Biochemist: How does an antibody grip a surface that mixes flexible polar side chains and charges with exposed hydrophobic groups?

Structural biologist: It has to cover the greasy parts while replacing the hydrogen bonds that polar groups make with water. That is the problem posed by the tail collar domain from Rivihabitans pingtungensis. Every structure and binding outcome here is a computer prediction, not a measurement.

Biochemist: The target sequence is: MEAFIGTIMPWAGNYVPQGWLACDGATYSFMQQSQFQALYAVIGNTYGGSSAAQTFAVPDLRGRVPMGAGNALRPGTVTTLSVGAGTTQLPALAVNYIICYNGLFPMRDD

The starting antibody Fv is: VH: EVKLVESGEGLVKPGGSLKLSCAASGFKLKFHSMSWVRQTPEKRLDWVAYIFLDDSFIYYADTVKGRFTISRDNARNTLYLQMSSLKSEDTAMYYCTRSEFVRTGVILDVWGTGTTVTVSS VL: DIVMTQSQKFMSTSVGDRVSVTCKASQNVGKWIAWYQQKSGQSPKVVIYSASKRHSGVPDRFTGSGSGTDFTLTISNVQSEDLAEYFCHQFFTGPSTFGGGTKLEIK

Numbering is sequential along each chain. H: and L: mark the heavy and light chains, and target residues have no prefix. What does H:F31L/H:F52W do?

Structural biologist: It is predicted to be harmful. In the starting design, our reference until something beats it, H:Phe31 lies against Arg108, and H:Phe52 against the helical Tyr40 and Ala41. The variant has no reliable placement on the target, so I cannot say which mutation is responsible.

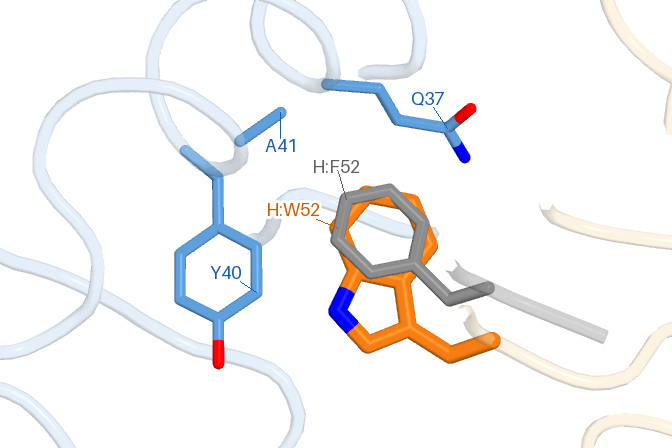
H:F52W beside Gln37, Tyr40 and Ala41, with the old side chain gray, the new one orange and target residues blue. Here and below, any dashes link polar atoms that lie close in one sampled model; the text counts only contacts that most of the models share.

Biochemist: And H:L53Y/L:F92V?

Structural biologist: Inferior by the score. H:Leu53 normally touches Ala41, while L:Phe92 rests on Gln35 and hydrogen-bonds to Ser34, backbone to backbone. Tyrosine may be too bulky or valine too short, but no trustworthy pose emerges to check.

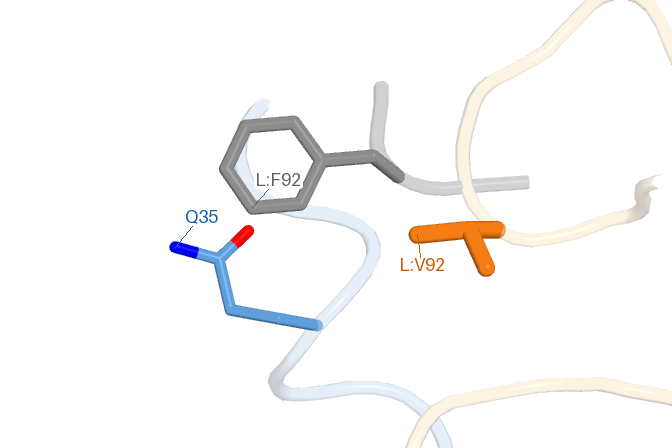
L:F92V near Gln35.

Biochemist: What about H:F101L/H:R103S, both in CDR-H3?

Structural biologist: That pair is predicted to be deleterious, and its docking is uncertain. It removes a ring that covers Gln37, Ala38, Ala41 and Phe105, along with the salt bridge from H:Arg103 to Glu2.

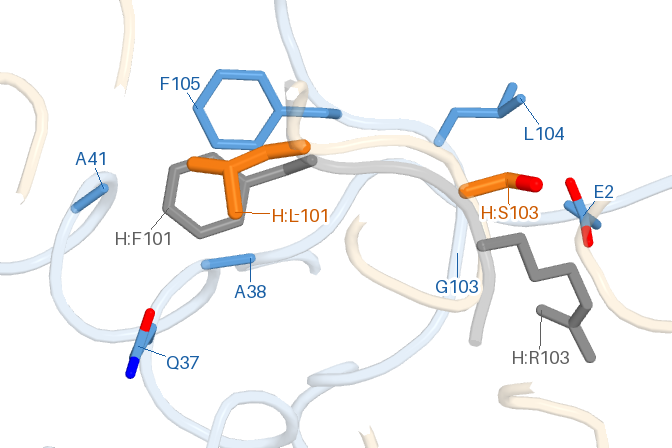
H:F101L/H:R103S with Glu2, Gln37, Ala38, Ala41 and Phe105.

Biochemist: How does H:F52M/L:F92Y fare?

Structural biologist: It is predicted to be beneficial and becomes the reference. H:Met52 keeps Tyr40 and Ala41 and also reaches Gln37, perhaps because a flexible chain follows the helix better than a ring. L:Tyr92 retains the backbone bond to Ser34 and adds a second hydrogen bond there. Elsewhere, H:Asp54 gains a salt bridge to Arg108 and the H:Lys28 backbone bonds to Asp110, although three other hydrogen bonds disappear.

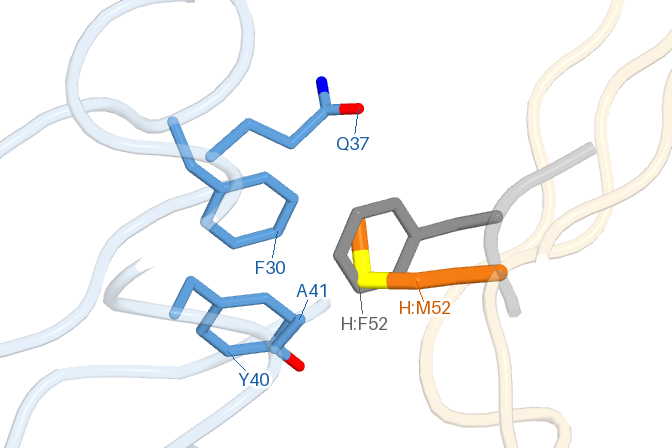
H:F52M among Phe30, Gln37, Tyr40 and Ala41.

Biochemist: From there, H:L53R/H:R103Q?

Structural biologist: Far inferior by the score, with no dependable pose. H:Leu53 sits against Ala41 and Phe105 in the reference, a nonpolar spot that probably suits a charge poorly. Glutamine also gives up the Glu2 salt bridge.

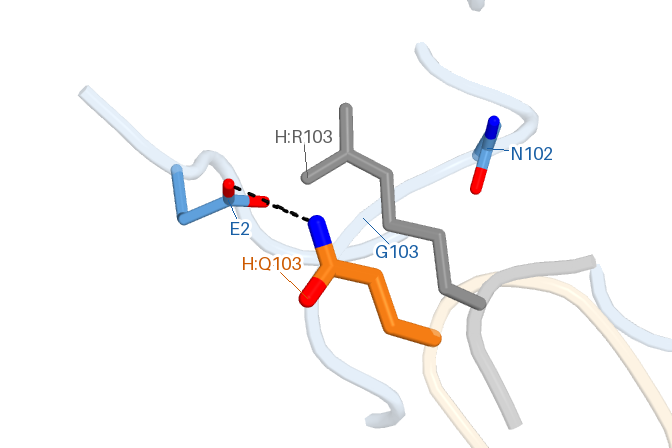
H:R103Q near Glu2, Asn102 and Gly103.

Biochemist: And H:F101I/L:Y92F?

Structural biologist: This is predicted to be very harmful, and the model cannot settle on a complex. L:Tyr92 and its Ser34 bonds are at stake, but phenylalanine works there in the starting design. I therefore suspect H:Ile101, whose branched chain may not cover the patch from Gln37 to Phe105 as a flat ring does.

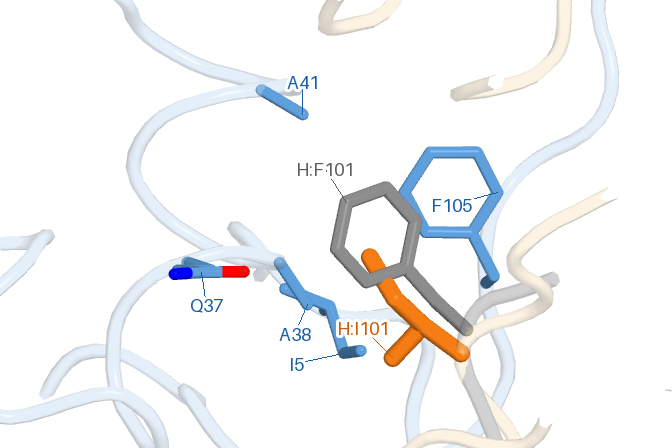
H:F101I facing Gln37, Ala38, Ala41 and Phe105.

Biochemist: What happens with H:R103G/L:W32F?

Structural biologist: It is superior by the score, so both mutations carry forward. The Glu2 salt bridge goes, and H:Gly103 only grazes Ile5, Ala38, Asn102 and Gly103. Its neighbour H:Thr104 gains contact with Gln35 and Tyr101, so glycine may let the loop settle differently. L:Phe32 touches Ser34 and Gln35 just as tryptophan does. Their separate contributions are unknown, but the salt bridge appears dispensable.

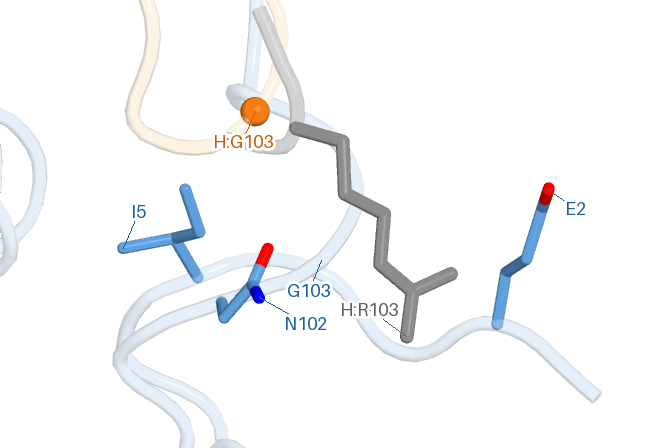
H:R103G with Glu2, Ile5, Asn102 and Gly103.

Biochemist: Next, H:F31R/H:L53Y?

Structural biologist: The pair is predicted to be strongly deleterious, with no credible binding mode. H:Phe31 lies along Arg108 and Asp109, where an arginine could be repelled by Arg108. Tyrosine again replaces the leucine at Ala41, so crowding is another possibility.

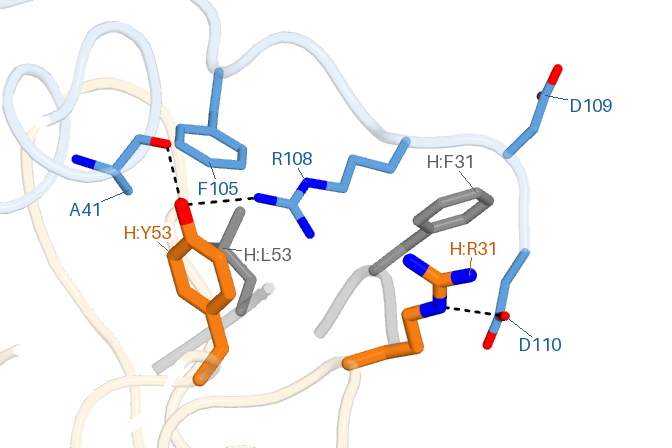
H:F31R/H:L53Y near Ala41, Phe105, Arg108, Asp109 and Asp110.

Biochemist: What of H:T104V/L:S96F?

Structural biologist: That is predicted to be helpful and gives us a new reference. L:Ser96 has no stable contact, whereas L:Phe96 reaches Met31, and aromatic rings pair well with methionine. H:Val104 swaps a hydroxyl for a methyl and keeps Asn102, losing Gln35 and Tyr101. H:Tyr50 also gains a hydrogen bond to Gln37. Covering Met31 is a plausible explanation, though no variant isolates it.

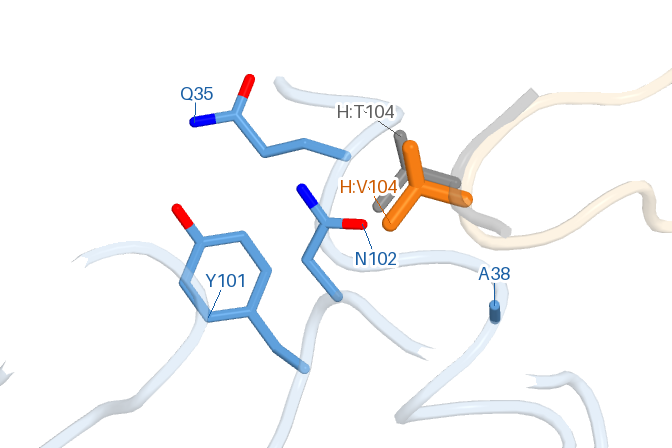
H:T104V beside Gln35, Ala38, Tyr101 and Asn102.

Biochemist: And H:H32Y/L:F91Y?

Structural biologist: By the score, it is much inferior. H:His32 hydrogen-bonds to Asp110, but the longer tyrosine lies against Met107 instead. H:Phe27 and H:Lys28 lose contacts with Asp110 too. L:Tyr91 gains a backbone hydrogen bond to Ser34, which phenylalanine only brushes, but this seems not to offset the disruption at the target's C-terminal end.

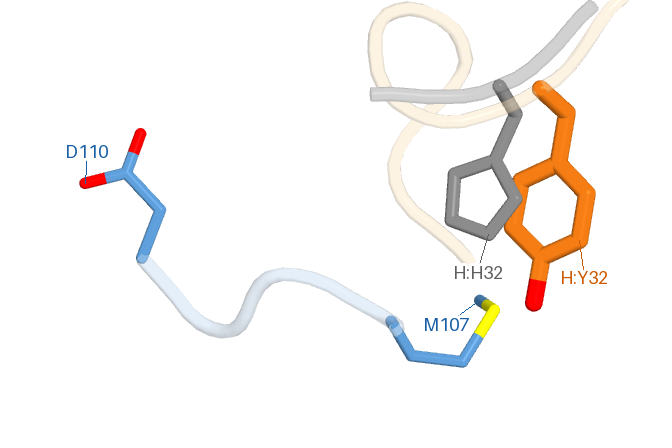
H:H32Y with Met107 and Asp110.

Biochemist: How about H:F57G/H:G103N?

Structural biologist: It is predicted to be highly deleterious. H:Phe57 spans Phe30, Met31, Ser51 and Gln54, and glycine leaves that surface almost bare. H:Asn103 adds hydrogen bonds to Glu2 and the Gly103 backbone. Exposed hydrogen bonds compete with water, so they probably cannot repay the lost packing, and the loop may also miss its glycine.

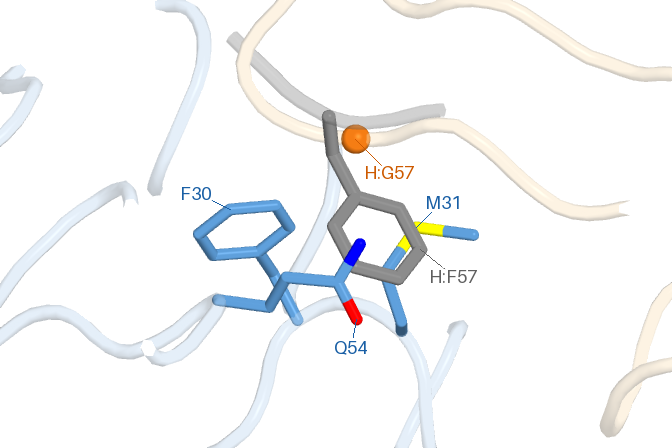
H:F57G near Phe30, Met31 and Gln54, with the old binder laid onto the new pose.

Biochemist: Then H:K28T/L:T93R?

Structural biologist: Predicted to be neutral, so the reference stays. H:Thr28 keeps both the contact and the hydrogen bond with Asp110; that bond uses the binder's backbone, which may explain the tolerance. L:Thr93 rests against Gln32, while arginine merely skims Met31, Gln32 and Ser34.

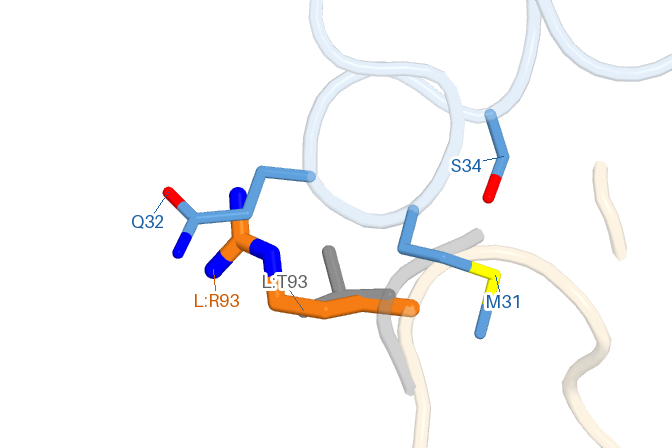
L:T93R near Met31, Gln32 and Ser34.

Biochemist: What does H:Y59I/L:F32M do?

Structural biologist: It is predicted to be very harmful. H:Tyr59 touches Met31, and isoleucine has no lasting contact. L:Met32 keeps Gln35 and adds Ser34, so the lost ring at H:59 is the more obvious suspect. However, contacts with Asp109 and Asp110 also fall away, which the local changes do not explain.

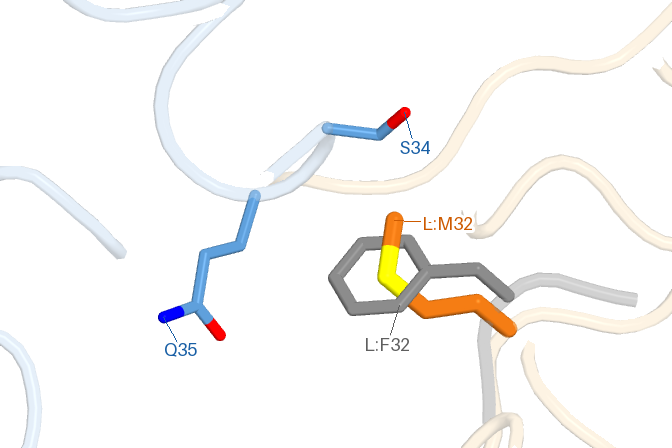
L:F32M beside Ser34 and Gln35.

Biochemist: And H:F31Y/L:T93L?

Structural biologist: This one is predicted to be harmless, but no improvement. H:Tyr31 lies along Arg108 and Asp109 just as phenylalanine does, suggesting that the ring matters and the hydroxyl does not. L:Leu93 trades threonine's Gln32 contact for glancing ones, much as arginine does.

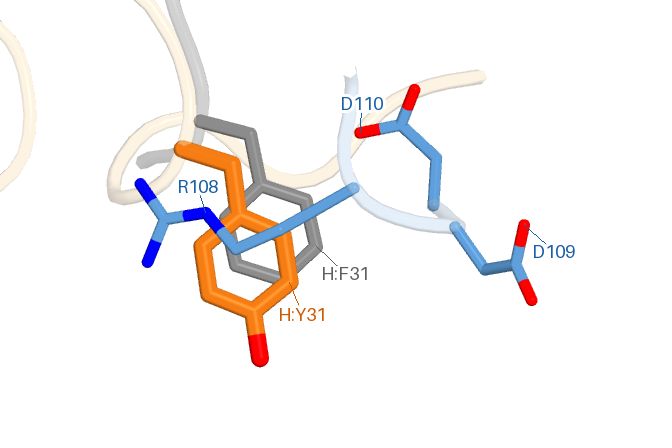
H:F31Y with Arg108, Asp109 and Asp110.

Biochemist: What about H:K28R/H:Y59F?

Structural biologist: The score is about level with the reference, which we keep. H:Arg28 preserves the backbone bond to Asp110, and H:Phe59 still touches Met31. The hydroxyl of H:Tyr59 therefore looks unnecessary.

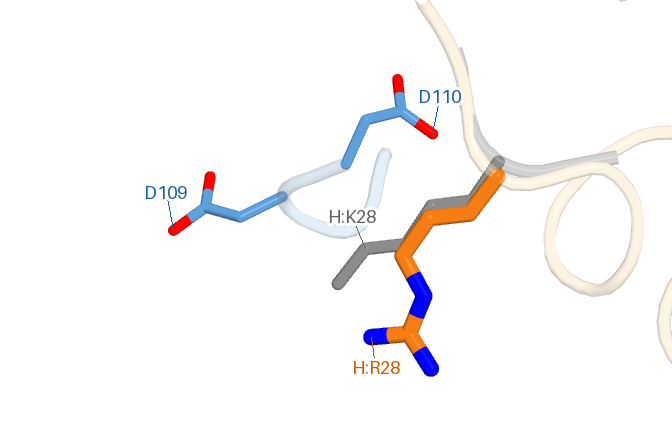
H:K28R near Asp109 and Asp110.

Biochemist: And H:F101Y/H:G103D?

Structural biologist: That variant is greatly inferior by the score. H:Tyr101 touches the same four residues as phenylalanine, and H:Asp103 makes only faint contact with Asn102, giving up glycine's light contacts. The contacts explain little. A hydroxyl may be costly to bury, or the new acid may be unwelcome near Glu2.

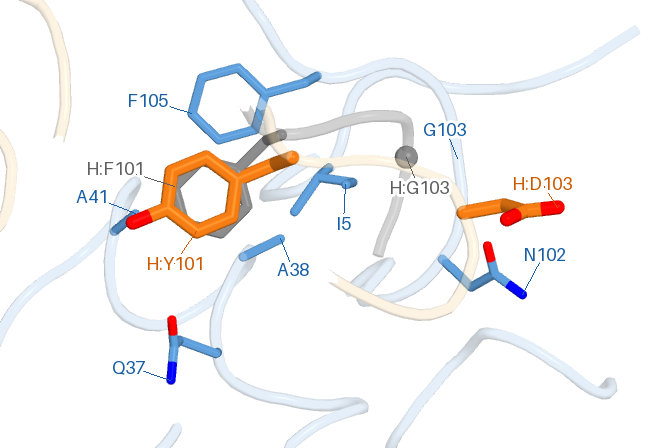
H:F101Y/H:G103D with Ile5, Gln37, Ala38, Ala41, Asn102, Gly103 and Phe105.

Biochemist: Which design is best overall?

Structural biologist: The one carrying H:F52M/H:R103G/H:T104V/L:W32F/L:F92Y/L:S96F. It is far superior to the start by the score, and its interface is predicted with confidence.

Its sequence is: VH: EVKLVESGEGLVKPGGSLKLSCAASGFKLKFHSMSWVRQTPEKRLDWVAYIMLDDSFIYYADTVKGRFTISRDNARNTLYLQMSSLKSEDTAMYYCTRSEFVGVGVILDVWGTGTTVTVSS VL: DIVMTQSQKFMSTSVGDRVSVTCKASQNVGKFIAWYQQKSGQSPKVVIYSASKRHSGVPDRFTGSGSGTDFTLTISNVQSEDLAEYFCHQFYTGPFTFGGGTKLEIK

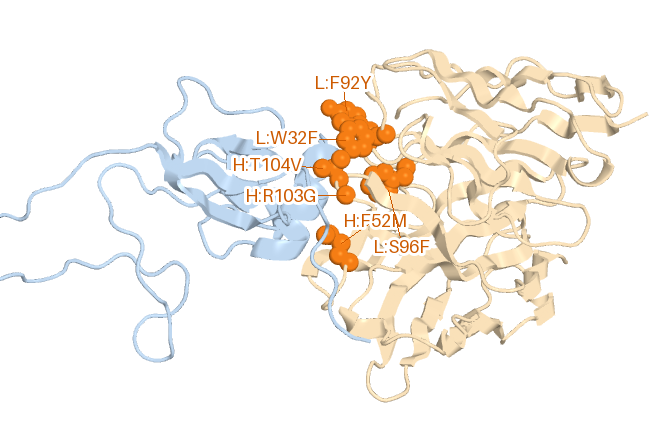
The final complex, with the target pale blue, the binder pale orange and side chains that differ from the start as orange spheres.

Biochemist: So what does this target want from a binder?

Structural biologist: Mutations always come in pairs here, so individual preferences are inferences. The predictions favor nonpolar cover over the helix from Gln37 to Ala41 and nearby Phe105, supplied by H:Phe101, flexible H:Met52 and H:Leu53. They favor aromatic rings around Met31, at H:57, H:59 and L:96, and another at H:31 along Arg108. Glycine at H:103 and valine at H:104 complete the preferred CDR-H3.

The favored polar anchors are L:Tyr92 at Ser34, H:Tyr50 at Gln37, H:Asp54 at Arg108, and H:His32 and the H:28 backbone at Asp110. L:Phe32 covers Gln35, while the side chains at H:28 and L:93 appear forgiving.

The predictions argue against removing the rings at H:31, H:57, H:59 or H:101, adding a hydroxyl to H:Phe101, and enlarging H:Leu53 or H:His32. Nor do they reward pursuing polar bonds to Glu2 at the expense of close packing.